Side-chain swaps in a nanobody against a Bacillota glutaredoxin domain-containing protein

Target sequence: MINKKVVFGSSMCPDCIVMKNELDKRGIKYLYLDINENLANLKKFLIFRENSAFDFAKKNGSIGIPAMVINDGEKIIFSIEEFDKLF

Starting nanobody: QVQLVESGGGLVQPGGSLRLSCAASGFPSGEFSKYAMGWFRQAPGQGLEAVAAISARRGYTYYADSVKGRFTISRDNSKNTLYLQMNSLRAEDTAVYYCAAVRSGGGRSFGPGHYWGQGTLVTVSS

In silico complex, binder last:
């Protein structure tokens, strides 16, 4: 099974920046979709944001990024620490 | 309430050095270390550019290509302070420098727990 990884983030967020850089330094294969620079990326993100993994963000008024969507939403994680526990 | 206050800006000659500080207040004890932080800059008439970022707790860092090897981001969690050491300064480094903090993990960018300072001016000129 291929572990497809898509990260939704923004270049204006320190947390997103450090996640992206750390994944790049590790040579992890993933697609990075910046939601501030491309409305098509935001549209894709909003589809995944319906997932219950984002309930905290919906309740707290947060956007929910950075978010790594694995295998089209089978697992959604929000930190390098969570990434390390899975891989 | 959380505040971020930058200091250490000023006028400096090309090739010189400055150290910026970003003092955080209003965090409950132990909470500062849970924030990812970064330095951003805006030159006159330009958009905002990420300069450097540092992860919560320990020390994963990012540097823009334009500053790699010249700037060093660091933090002292016991003092709730973020730093940017700027060496070998160039005219193109002239900008207002902002610090930002966001509570790491949980997808909190641009929501509660994402804070910005008011900026400090760095001018690199003869």
């Amino acid at each position: 099974m291929i572990n497809k990884k898509v990260v939704f983030g923004s270049s204006m967020c320190p947390d997103c920046i450090v996640m992206k850089n750390e994944l790049d330094k590790r040579g992890i294969k993933y697609l990075y979709l910046d939601i501030n620079e491309n409305l098509a990326n935001l549209k894709k993100f909003l589809i995944f944001r319906e997932n219950s993994a984002f309930d905290f963000a919906k309740k707290n008024g947060s956007i929910g990024i950075p978010a790594m969507v694995i295998n089209d939403g089978e697992k959604i994680i929000f930190s390098i620490e969570e990434f390390d526990k899975l891989f | 309430q959380v505040q971020l206050v930058e200091s250490g800006g000023g006028l400096v000659q090309p090739g010189g050095s400055l150290r910026l500080s970003c003092a955080a207040s209003g965090f409950p004890s132990g909470e500062f270390s849970k924030y990812a932080m970064g330095w951003f800059r805006q030159a006159p008439g330009q958009g905002l550019e990420a300069v450097a970022a540092i992860s919560a707790r320990r020390g994963y860092t990012y540097y823009a290509d334009s500053v790699k090897g010249r700037f060093t981001i660091s933090r002292d969690n016991s003092k709730n302070t973020l730093y940017l050491q700027m060496n070998s300064l160039r005219a193109e480094d002239t900008a207002v420098y902002y610090c930002a903090a966001v509570r790491s993990g949980g997808g909190r960018s641009f929501g509660p727990g994402h804070y910005w300072g008011q900026g400090t001016l760095v001018t690199v000129s003869s």

Residues are numbered sequentially along each chain, not by an antibody scheme. The site centres on target M12, C13 and the helix carrying P14, D15, I17, V18, N21 and E22. Binder A36, F40, A100 and V102 surround target P14, while CDR2 lies along the helix. CDR3 hydrogen-bonds to target D15 and the backbone of G64 and I65. All structures and binding effects here are computed, not measured.

1. The swap is S to L at position 55, where serine rests against target V18. The L55 variant is predicted to bind far less strongly and is dropped. Leucine reaches target D15 as well as V18, but binder A53 leaves target I17 for P14, and binder A100 loses P14. The added bulk probably unseats the helix.

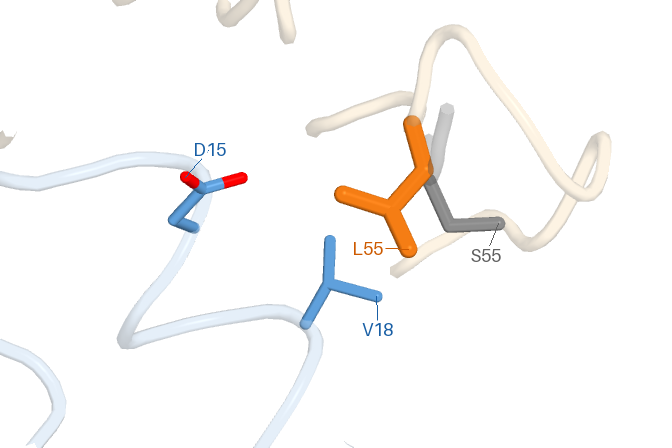
S to L at 55 beside target D15 and V18, with the old side chain gray, the new one orange and target residues blue. The close-ups each come from a single predicted structure, whose polar contacts are dashed; a bond that most other predictions lack is treated as absent in the text.

2. This round combines Y to P at position 60, G to R at 107 and S to I at 109. Y60 touches target E22, while G107 and S109 hydrogen-bond to the target backbone around I65. With these swaps, the modelled binder appears to bind far less tightly. No reliable pose emerges, so contacts cannot identify the cause.

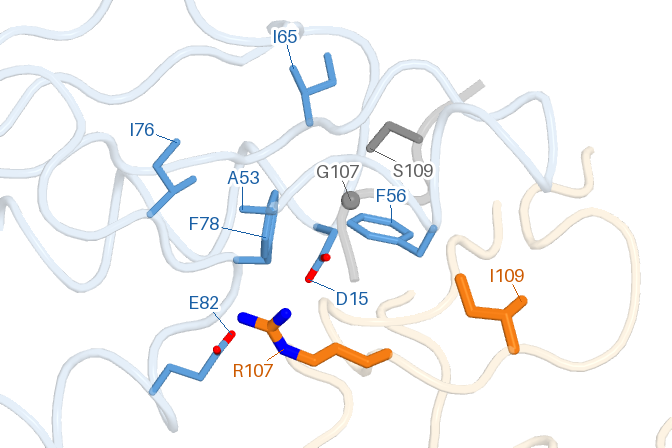
S to I at 109 and G to R at 107, overlaid on the earlier pose near target D15, F56 and I65.

3. The swaps are Y to H at position 60, S to R at 104 and S to T at 109. The old residues contact target E22, D15, and C13 with I65, respectively. Once these are introduced, the nanobody becomes a weaker binder in the prediction. The pose shifts: H60 keeps target E22 and R104 forms a salt bridge with target D15, but T109 has no stable partner. Losing that anchor may outweigh the charge pairing.

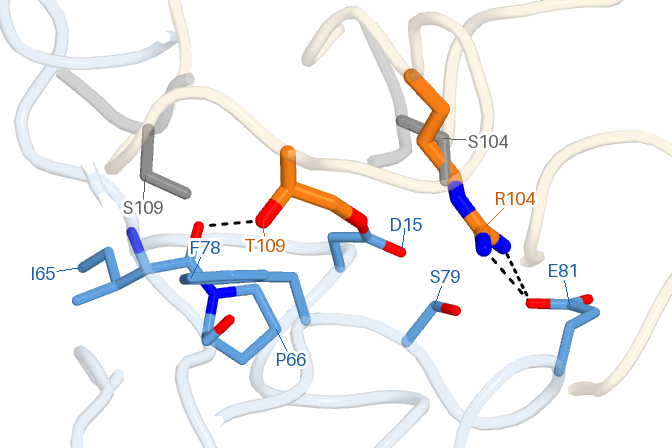
S to T at 109 and S to R at 104 near target D15 and I65, with the old binder overlaid on the new pose.

4. This round makes A to F at position 36, M to I at 37 and V to Y at 102. A36 and V102 sit against target P14 and D15; M37 grazes P14. The variant is expected to bind far less strongly. Its placement is uncertain, though aromatic rings could plausibly overcrowd the space around the proline.

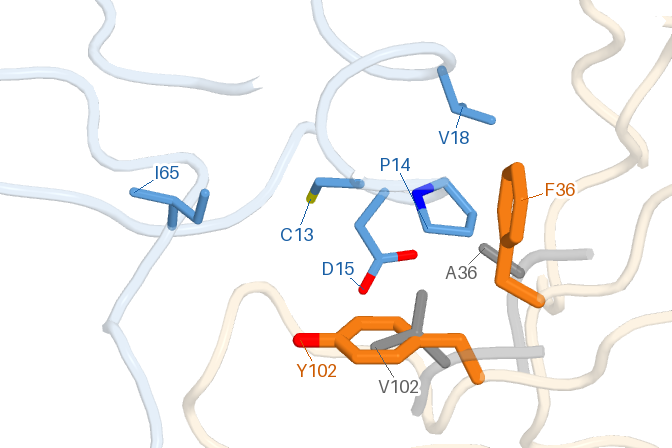
V to Y at 102 and A to F at 36 near target P14 and D15.

5. The swap is G to S at position 38, which just brushes target P14. With S38, the modelled binder appears to bind less tightly. Serine presses on that proline, while binder F40 and A100 lose it and S55 loses target V18. Even a small side chain seems to act as a wedge here.

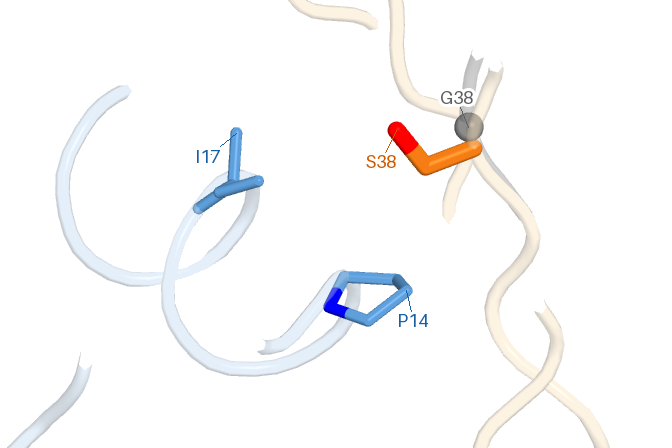
G to S at 38 beside target P14 and I17.

6. Still on the starting design, the swaps are K to Y at position 34, M to L at 37 and R to M at 108. K34 has no stable partner, M37 grazes target P14, and R108 pairs backbones with target I65. Once these are introduced, the nanobody becomes a tighter binder in the prediction, and the best design so far. Y34 stays free, L37 still grazes P14, and M108 skims target S62 and I65. Binder W116 newly meets target M12, which may help, but no single swap can be credited.

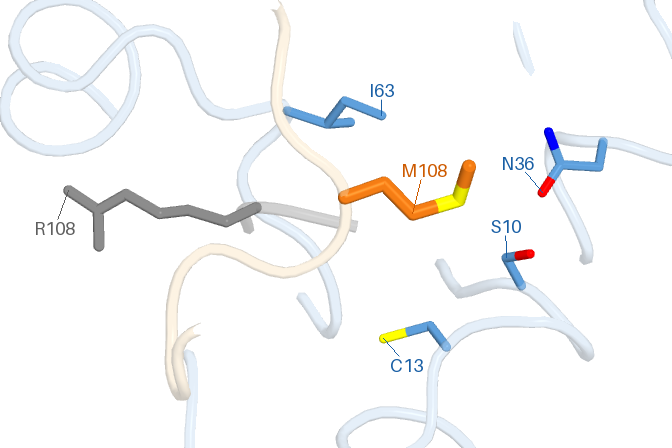
R to M at 108 near target S10, C13 and I63, with the old binder overlaid on the new pose.

7. The swap is G to I at position 106, which lightly touches target F56. The I106 variant is predicted to bind about as strongly and is not kept. Isoleucine settles against that ring while binder W116 loses target M12, possibly an even trade.

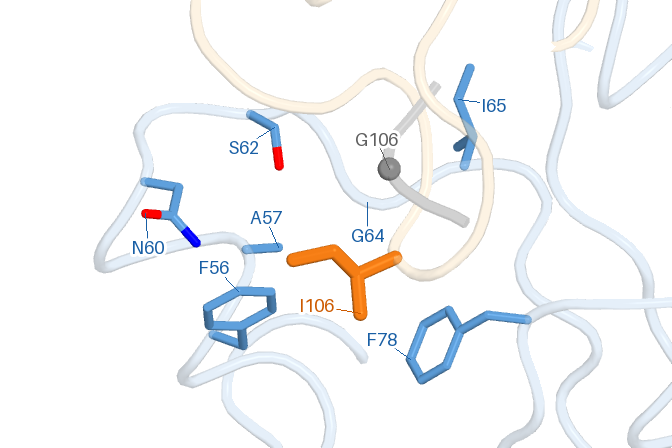
G to I at 106 near target F56, N60 and F78.

8. This round pairs G to Y at position 105 with G to H at 107. The G105 backbone hydrogen-bonds to target D15, and G107 grazes target I65. With both swaps, the modelled binder appears to bind about as tightly, and neither is kept. Y105 lies against target F56, G64 and F78, H107 brushes F56, and binder S109 hydrogen-bonds to target N60. These gains may only offset the lost bond to D15.

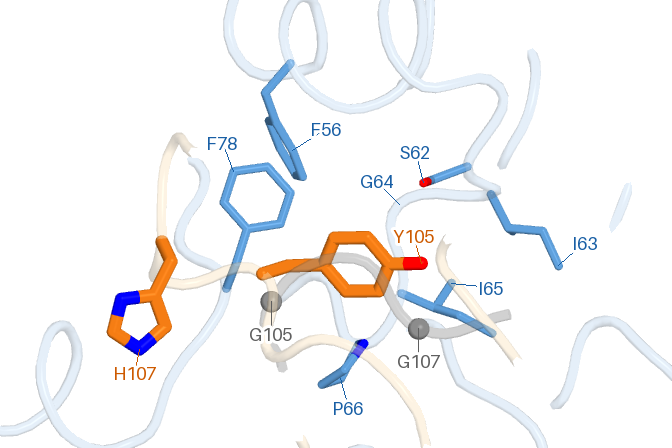
G to Y at 105 and G to H at 107 near target F56, G64 and F78.

9. The swap is G to R at position 106, at the edge of target F56. Once R106 is introduced, the nanobody becomes a tighter binder in the prediction, and the swap is carried forward. Arginine lies against F56, binder T61 and P112 gain target K25 and G61 respectively, and binder W116 loses target M12. Since isoleucine also reaches F56, arginine's length or charge may make the difference.

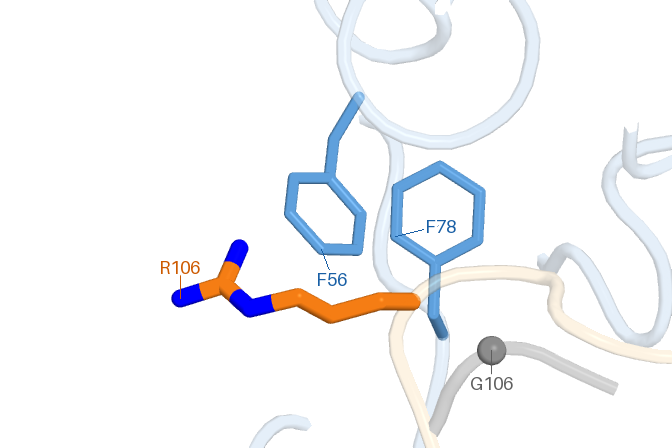
G to R at 106 near target F56 and F78, with the old binder overlaid on the new pose.

10. The swap is H to Y at position 114, which rests on target C13. The Y114 variant is expected to bind about as strongly as the best design so far and is set aside. Tyrosine hydrogen-bonds to the backbone of target M12 instead, and binder T61 loses target K25. Gains and losses apparently balance.

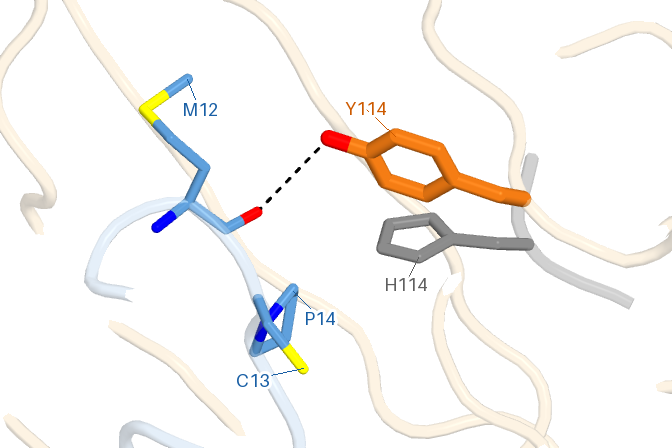
H to Y at 114 beside target M12, C13 and P14.

11. The swaps are T to S at position 61 and S to R at 104. The T61 backbone hydrogen-bonds to target N21 and K25, and S104 to target D15. With this pair, the modelled binder appears to bind far less tightly. S61 merely skims K25, while R104 leans on D15 and forms a salt bridge with target E81. That bridge seems a poor substitute for the lost hydrogen bonds.

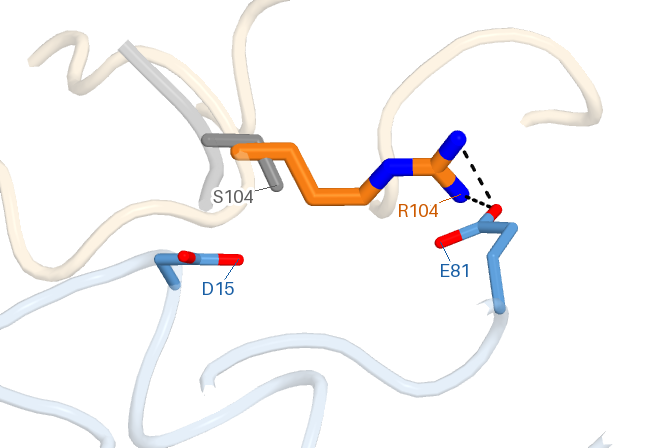
S to R at 104 beside target D15 and E81.

12. This round makes A to V at position 36, S to K at 55 and Y to I at 60. A36 touches target P14 and D15, S55 target V18, and Y60 target E22 and I80. Once these are introduced, the nanobody becomes a weaker binder in the prediction. V36 adds V18, I60 trades I80 for V18, and K55 pairs with target E81. Binder A53 loses target I17, suggesting that extra bulk again displaces the helix.

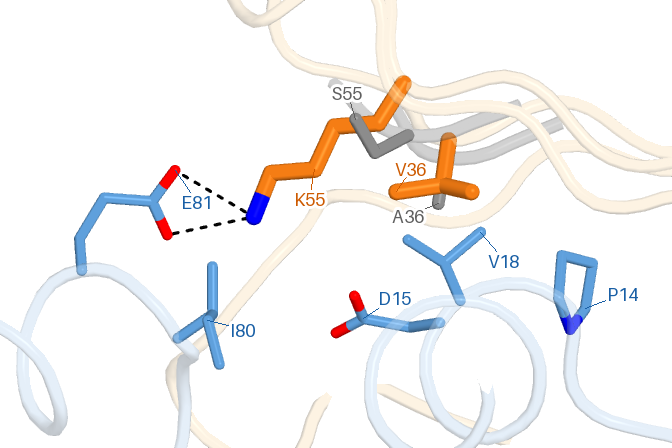
A to V at 36 and S to K at 55 near target P14, V18 and E81.

13. The swaps are A to R at position 53, which sits against target I17, and G to Y at 107, which pairs backbones with target G64. The variant is predicted to bind far less strongly. No dependable pose is available to explain this, although a long, charged side chain may fit badly in alanine's nonpolar niche.

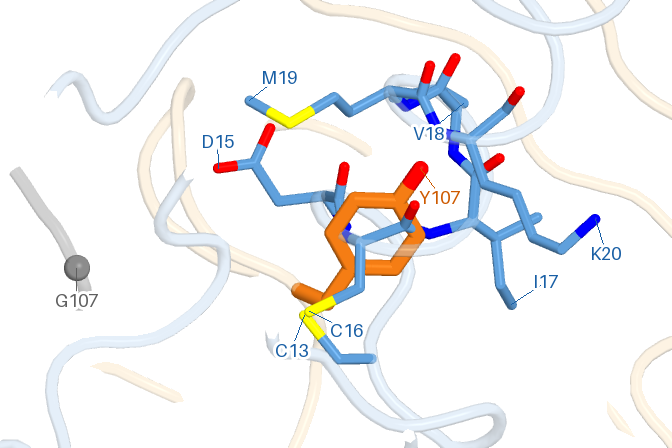
G to Y at 107, overlaid on the earlier pose near target C13, D15 and I17.

14. This round combines Y to K at position 60, G to A at 105 and R to L at 106. The old residues contact target E22 with I80, D15, and F56, respectively. With these swaps, the modelled binder appears to bind far less tightly. It cannot be placed reliably, perhaps because CDR2 and CDR3 are disturbed together.

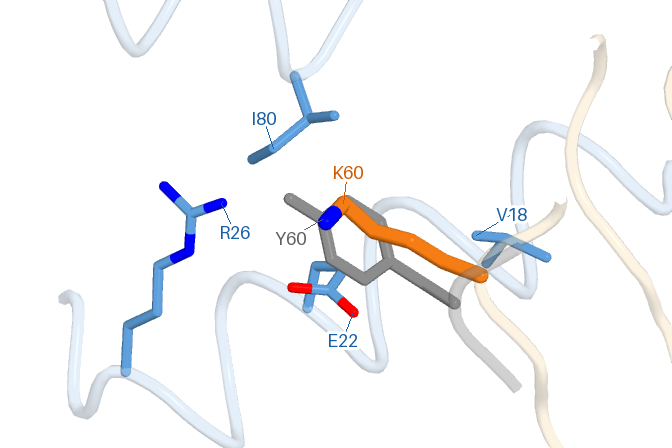
Y to K at 60 near target E22, R26 and I80.

15. The swaps are F to Y at position 32, which has no stable partner, and H to Y at 114, which touches target C13. Once both are introduced, the nanobody becomes a tighter binder in the prediction, and both are kept. Y114 hydrogen-bonds to the target M12 backbone, binder Y60 bonds to target R26, and binder R57 meets target E81, though some backbone bonds elsewhere disappear. Comparison with round 10 implicates Y32, alone or with Y114. It makes no lasting contact, so its effect is presumably indirect.

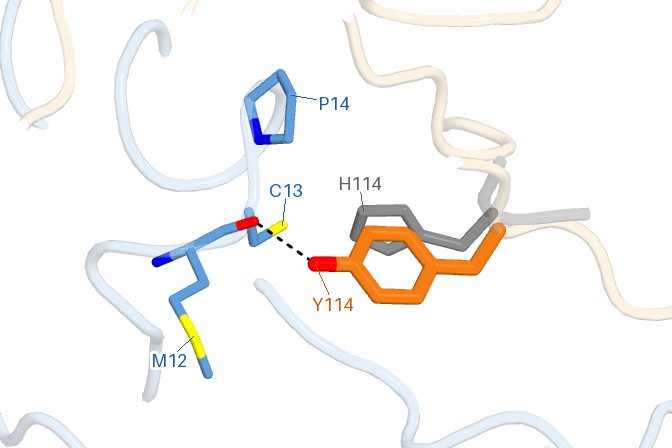
H to Y at 114 near target M12, C13 and P14.

16. This round makes A to V at position 53, I to S at 54 and M to Y at 108. A53 touches target P14 and I17, I54 grazes target V18, and M108 now lies on target K59 and N60. The variant is expected to bind far less strongly. V53 keeps its partners, S54 has none, and Y108 moves to target F56. Binder R106 and G107 lose hydrogen bonds to target I76 and N60, so a rearranged CDR3 may contribute.

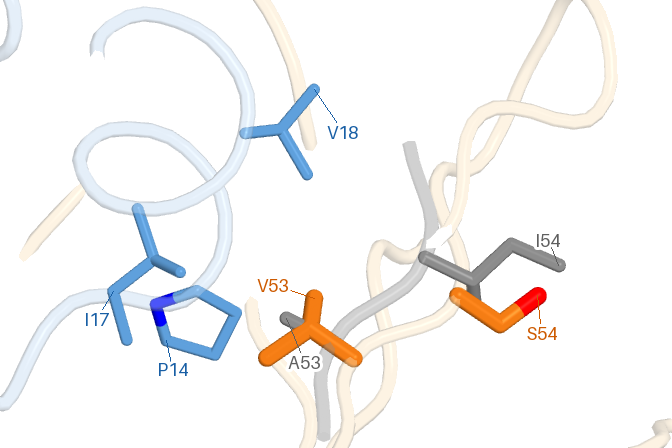
A to V at 53 and I to S at 54 near target P14, I17 and V18.

The best design overall comes from round 15. It carries Y32, Y34, L37, R106, M108 and Y114, has a confidently modelled interface, and is predicted to bind far more strongly than the start.

Final sequence: QVQLVESGGGLVQPGGSLRLSCAASGFPSGEYSYYALGWFRQAPGQGLEAVAAISARRGYTYYADSVKGRFTISRDNSKNTLYLQMNSLRAEDTAVYYCAAVRSGRGMSFGPGYYWGQGTLVTVSS

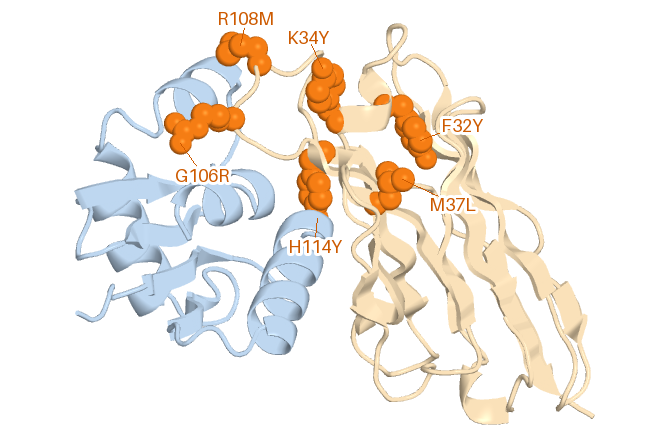
The final complex, with the target pale blue, the binder pale orange and the swapped side chains as orange spheres.

The predictions favor a close fit around target P14, I17 and V18, supplied by nonpolar binder F40 and V102 and small residues at 36, 38, 53 and 55. Further along the helix, binder Y60 and Y62 provide aromatic packing and the T61 backbone bonds to target N21, while the short, polar S104 suits target D15. Arginine is favored at binder 106, where it ultimately lies against target F56 and F78 and forms a salt bridge with E82. Binder residues 107 to 109, including the flexible M108, hold target N60, binder R58 pairs with target D84, and binder Y114 reaches the target M12 backbone.

The predictions most directly disfavor serine at binder 38 and leucine at 55. Enlarging 36, 53 or 102, replacing Y60 or S109, and placing arginine at 104 also look unfavorable, but these occur only in combined swaps. New contacts seem to help little when they disturb the fit against the helix.